Researcher: The target is ketosteroid isomerase from Cyanobacteriota: MPEASVQTLRVAEVAFQAFTQGLASGEWSPFLDQLSDDFTFWFPAGSFKGLNHGKEKAKAFFELASSLFPEGLTLTILQVVSNSTTVVFEVRSSGLMAGHPYENQAAIAFDVRDNKICAYREYLGVVFQLGQ

The starting antibody Fv is: VH: QVQLVQSGAEVKKPGSSVKVSCKASGGNMERYVISWVRQAPGQGLEYLGWIVAFLDETKYNEKFKGRVTITADKSTSTAYMELSSLRSEDTAVYYCARSDPRKPGVDNMFAYWGQGTMVTVSS VL: DVVMTQSPLSLPVTLGQPASISCRSSQSLVHSDGNTTLYWFQQRPGQSPRRLIYKASNRDSGVPDRFSGSGSGTDFTLKISRVEAEDVGVYYCMQATLRSVTFGQGTKLEIK

Structure prediction before any mutation:
């Protein structure tokens, strides 16, 4: 497998720190500024299910996600895996989702191009419960 | 102003199903959580479950899992609770409640309540 | 299976006097993020419940300052410093954990 360059890891880590701050505070401009103009994001559920294009749609998505956690969502990195263009952050999350205790694990992938994040993919460890 | 308006009272026979609606005003349904609680006559409050419209995720009280289904229609800002295989013990007022995604330290569950829907199950 | 136990279940009080309601959980209500997910509700006769206190001690907007919540871990208290006629009703504590959401049995507050 190709190994990540030092630059790929550096760009992704800076962006991930800004992403973590967005979840904690609801301030997304630092993260959005690290995205390419052709940024895409993929999410497995809800109104943004599937592939989504552009920074305006990204802004709407990230602001909505953080609004469910008015006291913040705390991320703990469990592992980082990378190749020359992609960095994956395996995380555990904890917070109050609209007052409900919430915990999850997720894998968050950043694709790096030209010192920007050009793609975001989030794979959630928790899915909706099926009725019995 | 936030308001939750529920559908009207219903009288049902044992073995049937009931579907109660809860229309929320005052914002984007995806920014908050809708929960359902019931209260049998003269008794306390009992949690049924909740839905997160942003994620299309539900969580149910295990007591009702398999009989209760909670859904949301984002285009009409309306949540639904359906309870199947009704028994006389399901006679209760059914409430919906909403979280409040306002300022820090305030967005907690059950911030706003609907007026309640009486469901009577009798043969 | 978090059990919430309220005491007393019936609370007759003279107007202007203080009232105190106890709520005990069968396990700690501290979530992994450090928040305590304990809530208090008031239900006046013939009305829907109303949230009074969130996260054990935070008074909701529009709730009179004569209401206060306290406690930590497993033991919680709702106090009314000076009972008024409009305070008649049933008071519920409620917990939320990852596993469940449950209410106490309720405490019926009445004026003597």
């Amino acid at each position: 497998m190709p190994e990540a360059s030092v630059q790929t890891l550096r760009v992704a880590e800076v962006a991930f720190q800004a992403f973590t701050q967005g979840l904690a505070s609801g301030e997304w401009s630092p993260f959005l500024d690290q995205l390419s103009d052709d940024f895409t994001f993929w999410f497995p559920a809800g109104s943004f299910k599937g592939l989504n294009h552009g920074k305006e749609k990204a802004k709407a998505f990230f602001e909505l996600a953080s609004s469910l956690f008015p006291e913040g969502l705390t991320l703990t990195i469990l592992q980082v895996v990378s190749n020359s263009t992609t960095v994956v952050f395996e995380v555990r999350s904890s917070g109050l989702m609209a007052g409900h205790p919430y915990e999850n694990q997720a894998a968050i992938a950043f694709d790096v191009r030209d010192n920007k994040i050009c793609a975001y993919r989030e794979y959630l460890g928790v899915v909706f419960q099926l009725g019995q | 102003q936030v308001q939750l308006v529920q559908s009207g009272a219903e009288v049902k026979k044992p073995g049937s199903s009931v579907k109660v609606s809860c229309k929320a005003s005052g914002g984007n349904m995806e920014r908050y959580v809708i929960s359902w609680v019931r209260q049998a006559p003269g008794q306390g409050l009992e949690y049924l479950g909740w839905i997160v419209a942003f994620l299309d995720e539900t969580k149910y009280n295990e007591k009702f899992k398999g009989r209760v289904t909670i859904t949301a229609d984002k285009s009409t800002s309306t949540a639904y609770m359906e309870l199947s295989s009704l028994r006389s013990e399901d006679t209760a007022v059914y409430y919906c409640a909403r979280s409040d995604p306002r300022k820090p330290g305030v967005d907690n569950m059950f911030a706003y309540w609907g007026q309640g829907t009486m469901v009577t199950v009798s043969s | 299976d978090v059990v919430m136990t309220q005491s007393p279940l019936s609370l007759p009080v003279t107007l202007g006097q203080p009232a105190s309601i106890s709520c005990r959980s069968s396990q700690s209500l501290v979530h992994s993020d450090g928040n305590t997910t304990l809530y208090w509700f008031q239900q006046r006769p013939g009305q829907s419940p109303r949230r009074l206190i969130y996260k054990a001690s935070n008074r909701d907007s529009g709730v009179p300052d004569r209401f206060s919540g306290s406690g930590s871990g497993t033991d919680f208290t709702l106090k009314i410093s000076r009972v008024e006629a409009e305070d008649v009703g049933v008071y519920y504590c409620m917990q939320a954990t990852l596993r469940s959401v449950t209410f106490g049995q309720g405490t019926k507050l009445e004026i003597k």

Where is the site?

Modeller: It spans a hydrophobic patch around Phe43, Phe48 and the helix carrying Leu64 and Leu68, plus the strands and turn from Ser94 to Glu103. Antibody residues carry H: or L:, target residues have no prefix, and numbering is sequential along each chain. All structures and binding changes here are predictions, not measurements.

Researcher: With that design as the reference, what does H:Y32W+H:F54L do?

Modeller: H:Tyr32 in CDR-H1 grazes Leu68, while H:Phe54 in CDR-H2 nestles among Phe48, Phe61, Leu64, Ala65 and Leu68. The pair is predicted to impair binding. Tryptophan finds no lasting contact and leucine loses both phenylalanines, so either could contribute.

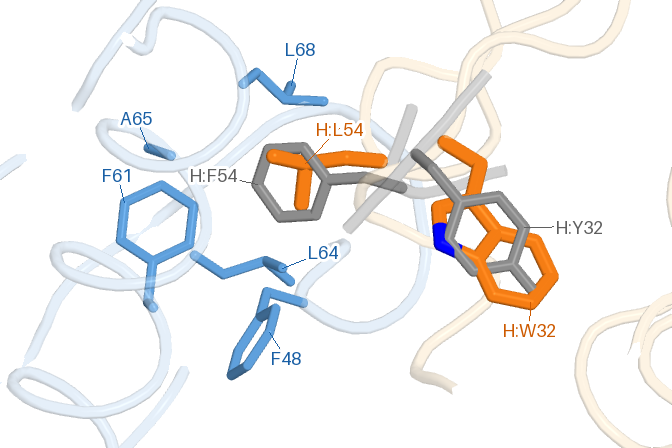
H:F54L+H:Y32W near Phe48, Phe61 and Leu68, with old side chains gray, new ones orange and target residues blue. Dashes in these pictures mark polar contacts in a single prediction; the description keeps to bonds found in a majority of the models.

Researcher: And H:P104R+L:H31F?

Modeller: H:Pro104 in CDR-H3 brushes Pro70. L:His31 in CDR-L1 hydrogen-bonds to Ser94 and the Gly95 and Tyr102 backbones, and touches Pro101 and Glu103. This round is predicted to improve binding and becomes the reference. Phenylalanine gives up those bonds but lies across Gly95, Leu96, Pro101 and Glu103, while arginine has no steady partner. Nonpolar packing may suit these strands, though neither edit is isolated.

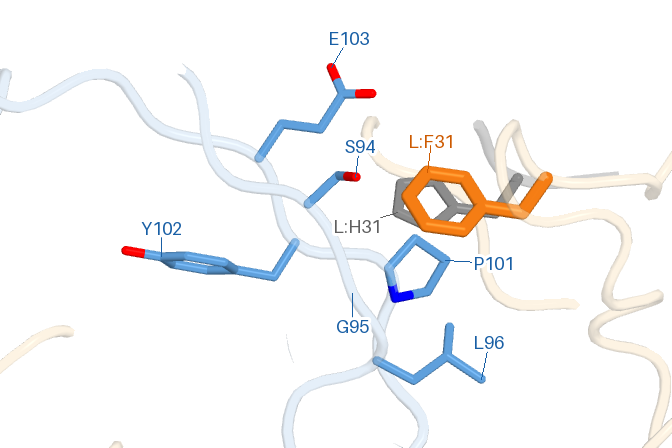
L:H31F beside Ser94, Leu96 and Pro101.

Researcher: What about H:E30L+H:D107H?

Modeller: H:Glu30 in CDR-H1 hydrogen-bonds to Ser47 and touches Leu64; H:Asp107 in CDR-H3 sits near the similarly charged Glu71. Predicted binding is about unchanged, so the reference stays. Leucine keeps only Leu64, and histidine meets Gly99. Reduced repulsion may offset the lost bond.

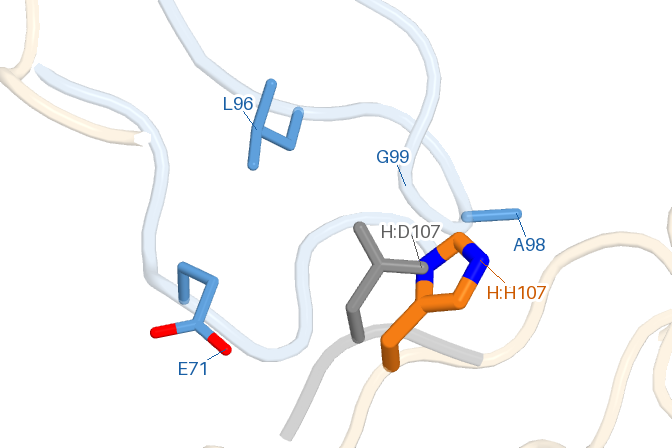
H:D107H with Glu71 and Gly99.

Researcher: How does H:L55P+H:M109Q fare?

Modeller: H:Leu55 in CDR-H2 rests against Phe43, and H:Met109 in CDR-H3 against Gly99 and His100. Together the edits are predicted to impair binding, although proline adds Leu124 and glutamine hydrogen-bonds to His100. Backbone strain or burial of a polar amide might outweigh those gains.

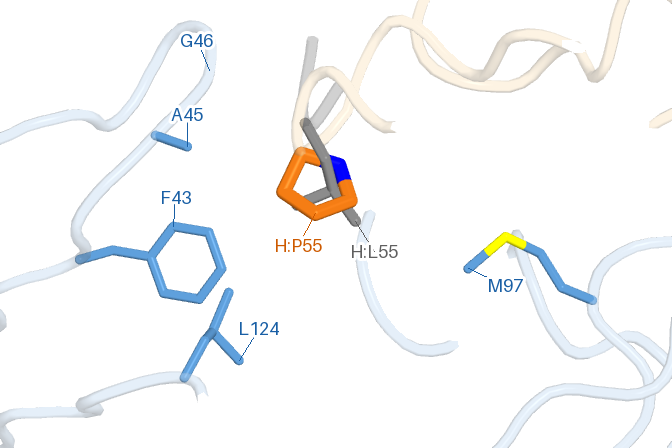
H:L55P near Phe43 and Leu124.

Researcher: And H:F54Y+L:K55N?

Modeller: H:Phe54 occupies the hydrophobic patch, with a backbone bond to Ser47, and L:Lys55 in CDR-L2 forms a salt bridge with Glu71. This combination is predicted to impair binding severely. Tyrosine trades Phe48 and the backbone bond for Phe43, and asparagine loses Glu71. A poorly accommodated hydroxyl and the broken bridge are both plausible costs.

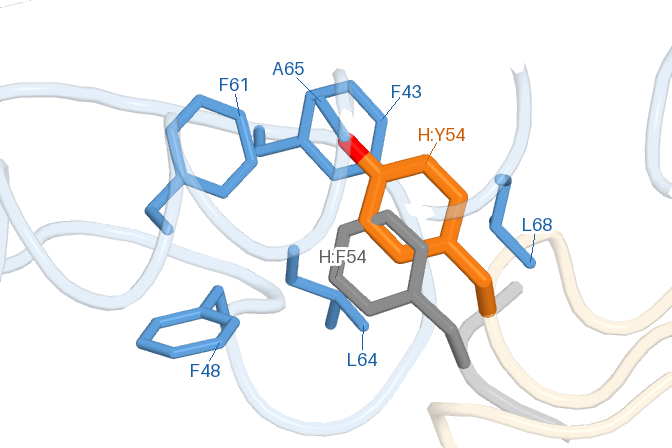
H:F54Y among Phe43, Phe48 and Phe61.

Researcher: What happens with H:D107R+L:D33Y?

Modeller: H:Asp107 neighbours Glu71, and L:Asp33 in CDR-L1 skims Leu96. These edits are predicted to impair binding. Tyrosine reaches Thr74, but arginine settles on nothing, so the charge reversal apparently earns no salt bridge.

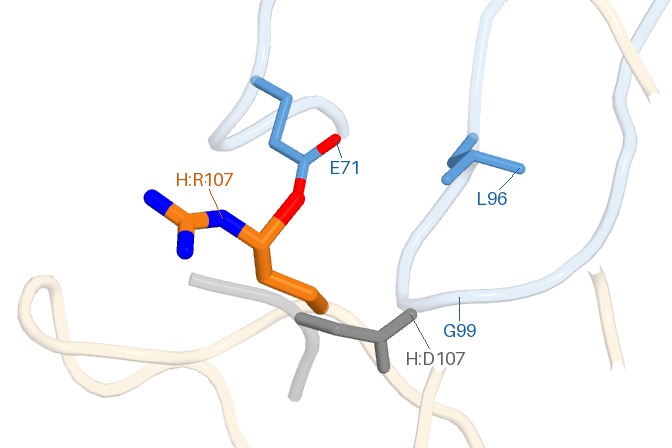
H:D107R with Glu71, Leu96 and Gly99.

Researcher: And L:D33N+L:T37V?

Modeller: Within CDR-L1, L:Asp33 just reaches Leu96 and L:Thr37 leans on Pro101. Binding is predicted to stay much the same, and neither edit is kept. Both contacts persist, probably because the replacements preserve shape.

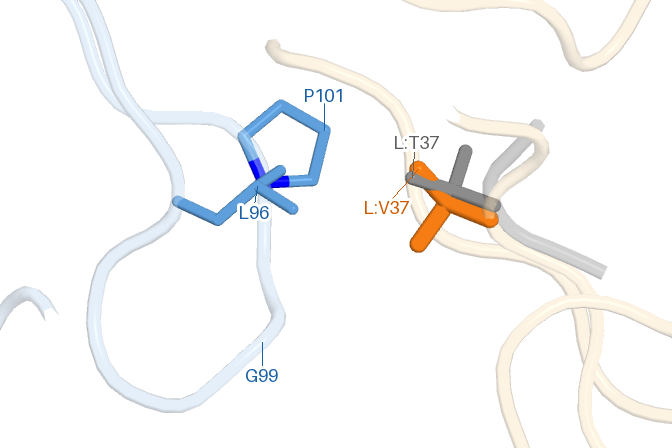
L:T37V beside Leu96 and Pro101.

Researcher: What of L:N35F+L:T37I?

Modeller: In that same loop, L:Asn35 touches Leu96 and L:Thr37 touches Pro101. Predicted binding holds level, leaving the reference in place. Phenylalanine adds Glu71 and isoleucine adds Leu96, but L:Tyr39 loses its hydrogen bond to the Gly99 backbone, perhaps cancelling the gain.

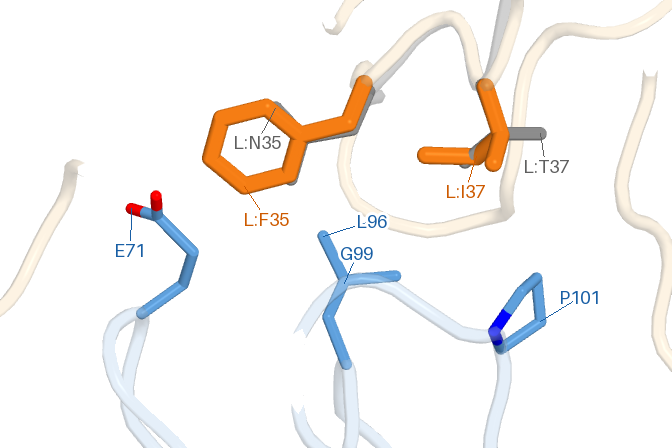
L:N35F+L:T37I with Glu71, Leu96 and Pro101.

Researcher: How about H:R31F+H:D107I?

Modeller: H:Arg31 in CDR-H1 lies against Leu64, and H:Asp107 is near Glu71. The round is predicted to impair binding greatly. Phenylalanine retains Leu64, while isoleucine meets Glu71, Leu96 and Gly99, so the contacts do not explain the drop.

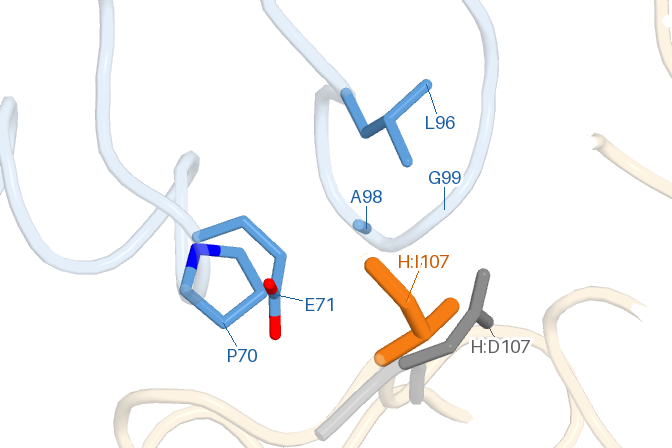
H:D107I near Glu71, Leu96 and Gly99.

Researcher: And H:F54Y+L:D33F?

Modeller: H:Phe54 sits between Phe48 and the helix; L:Asp33 hardly meets Leu96. The pair is predicted to impair binding sharply. Tyrosine again exchanges Phe48 for Phe43, and the new phenylalanine finds Thr74. Two large setbacks sharing H:F54Y suggest that its hydroxyl suits this greasy patch poorly, without proving it.

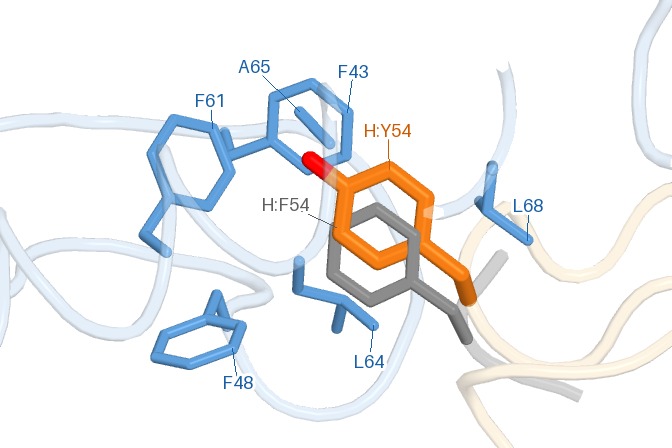
H:F54Y with Phe43, Phe48 and Leu64.

Researcher: What does H:D107W+H:M109L do?

Modeller: H:Asp107 lies by Glu71, while H:Met109 covers Gly99 and His100. Changing both is predicted to impair binding. Tryptophan takes up Gly99; leucine keeps His100 and gains packing and a backbone bond at Ala98. The target's turn may accommodate flexible methionine more easily.

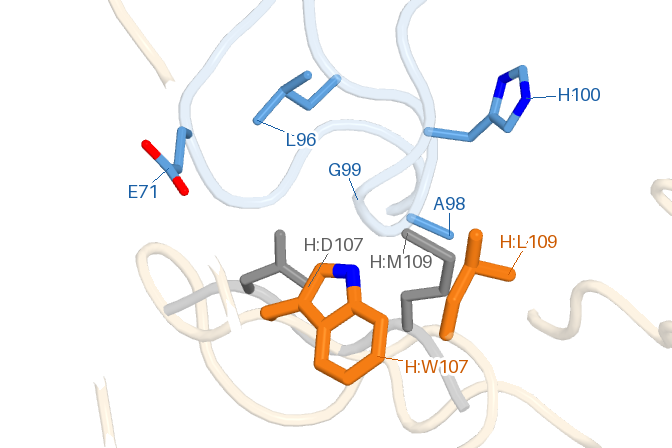
H:D107W+H:M109L beside Ala98, Gly99 and His100.

Researcher: And H:D107Y+L:F31M?

Modeller: H:Asp107 is close to Glu71, and L:Phe31 spans Gly95, Leu96, Pro101 and Glu103. This round is predicted to impair binding. Tyrosine only grazes Pro70, and methionine drops Gly95 and Glu103, suggesting that a flat ring covers these strands better.

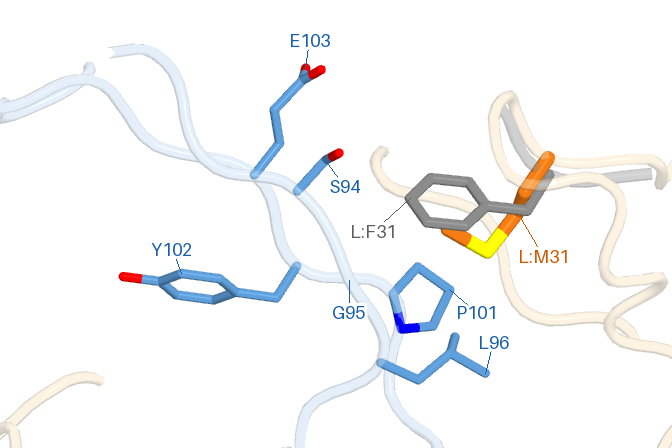
L:F31M with Gly95, Leu96, Pro101 and Glu103.

Researcher: What about H:E30Q+H:V106W?

Modeller: H:Glu30 bonds to Ser47 and touches Leu64, while H:Val106 in CDR-H3 brushes Pro70 and Glu71. The edits are predicted to impair binding. The contacts remain the same and offer no explanation.

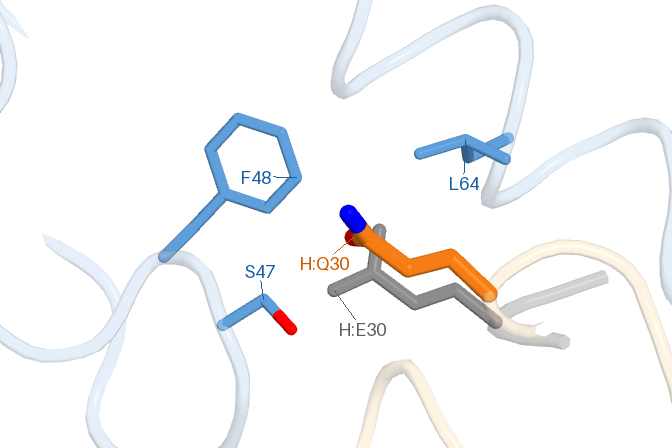
H:E30Q near Ser47 and Leu64.

Researcher: How does H:F54L+L:Y39D fare?

Modeller: H:Phe54 has its five hydrophobic partners and the Ser47 backbone bond; L:Tyr39 in CDR-L1 bonds to the Gly99 backbone. Little change in binding is predicted, so the reference stands. Both bonds disappear, but leucine keeps all five partners this time, which may be why it is tolerated.

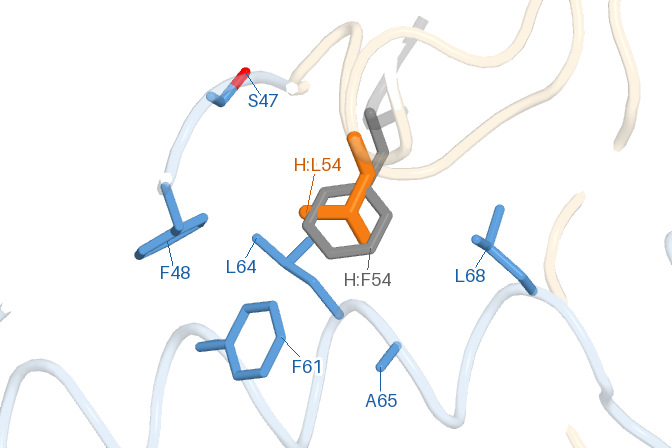
H:F54L among Phe48, Phe61 and Leu68.

Researcher: And L:Y39S+L:T97I?

Modeller: L:Tyr39 holds that Gly99 bond, and L:Thr97 in CDR-L3 skims Pro101. This pair is predicted to impair binding. Serine loses the bond and isoleucine gains nothing. Since the previous round tolerates losing that bond, a likelier cause is looser CDR-L1 packing, with L:Phe31, L:Asn35 and L:Thr37 each shedding a contact.

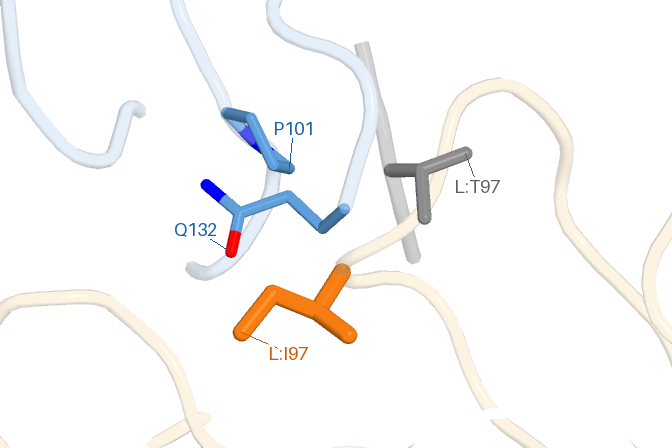
L:T97I with Pro101 and Gln132.

Researcher: What happens with H:V52N+H:L55F?

Modeller: In CDR-H2, H:Val52 touches Leu68 and Met97, and H:Leu55 touches Phe43. The combination is predicted to improve binding and becomes the reference. Asparagine keeps valine's partners, while phenylalanine reaches Phe43, Leu68, Phe69, Met97 and Leu124. Fuller occupation of this hydrophobic pocket is the likely reason, though asparagine may contribute.

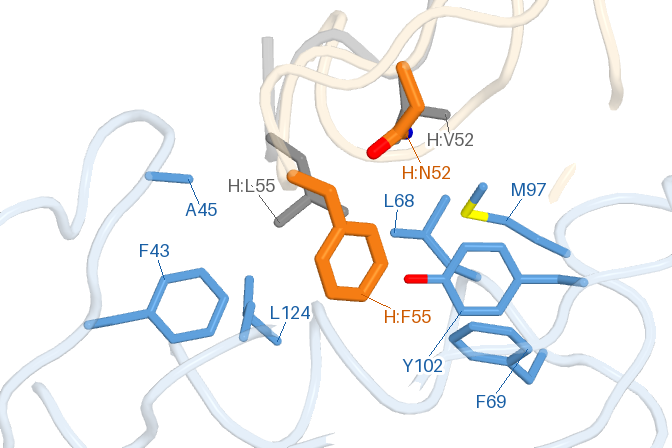
H:V52N+H:L55F with Phe43, Leu68, Phe69, Met97 and Leu124.

Researcher: And H:F55L+H:M109L?

Modeller: H:Phe55 has those five partners; H:Met109 covers Gly99 and His100 and shares a backbone bond with Ala98. These edits are predicted to impair binding. H:Leu55 gains Tyr102 but loses Leu68, Phe69 and Leu124, and H:Leu109 loses the backbone bond. A less filled pocket may matter, as may removing methionine.

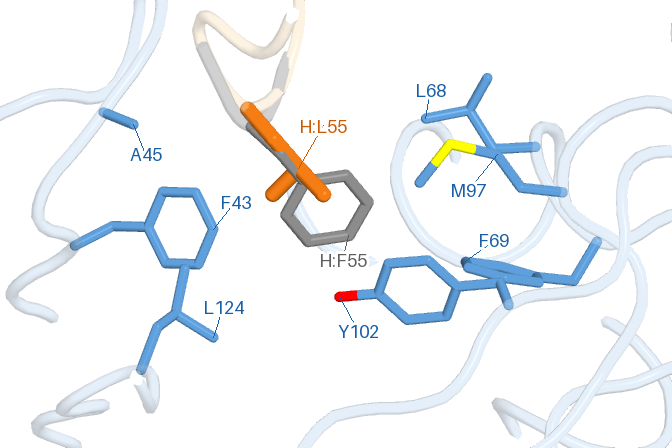
H:F55L near Phe43, Phe69 and Tyr102.

Researcher: Which design is best overall?

Modeller: The one carrying H:V52N+H:L55F+H:P104R+L:H31F, which is predicted to improve binding greatly over the start: VH: QVQLVQSGAEVKKPGSSVKVSCKASGGNMERYVISWVRQAPGQGLEYLGWINAFFDETKYNEKFKGRVTITADKSTSTAYMELSSLRSEDTAVYYCARSDPRKRGVDNMFAYWGQGTMVTVSS VL: DVVMTQSPLSLPVTLGQPASISCRSSQSLVFSDGNTTLYWFQQRPGQSPRRLIYKASNRDSGVPDRFSGSGSGTDFTLKISRVEAEDVGVYYCMQATLRSVTFGQGTKLEIK

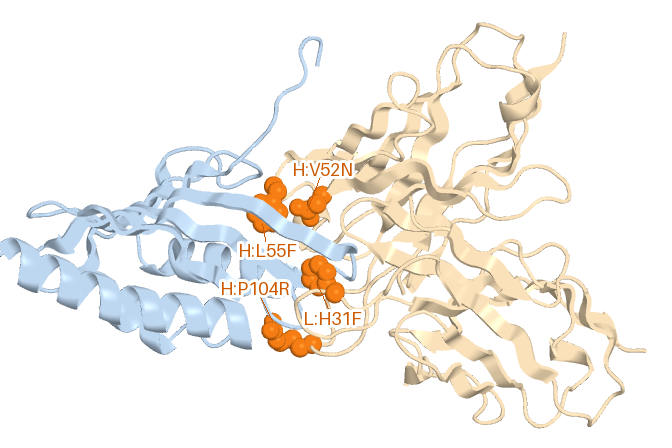
The final complex, with the target pale blue, the binder pale orange and side chains differing from the start as orange spheres.

Researcher: What does this target want from a binder?

Modeller: The predictions favor hydrophobic rings at H:54 and H:55 for the patch around Phe43, Phe48 and Leu68, and at L:31 for the strands around Leu96 and Pro101. Leucine at H:54 is tolerated in one pairing. Supporting these are H:Trp50 against Met97 and His100, flexible H:Met109 at the turn, and polar links from H:Glu30 to Ser47 and L:Lys55 to Glu71. In the final model, H:Arg104 also hydrogen-bonds to the backbones of Ala24, Ser66 and Phe69.

The predictions disfavor tyrosine at H:54, swapping out the rings at H:55 or L:31, and replacing H:Met109 with leucine or glutamine. No round replacing H:Asp107 comes out ahead, despite nearby Glu71. Because all edits come in pairs, these single-position preferences remain inferences.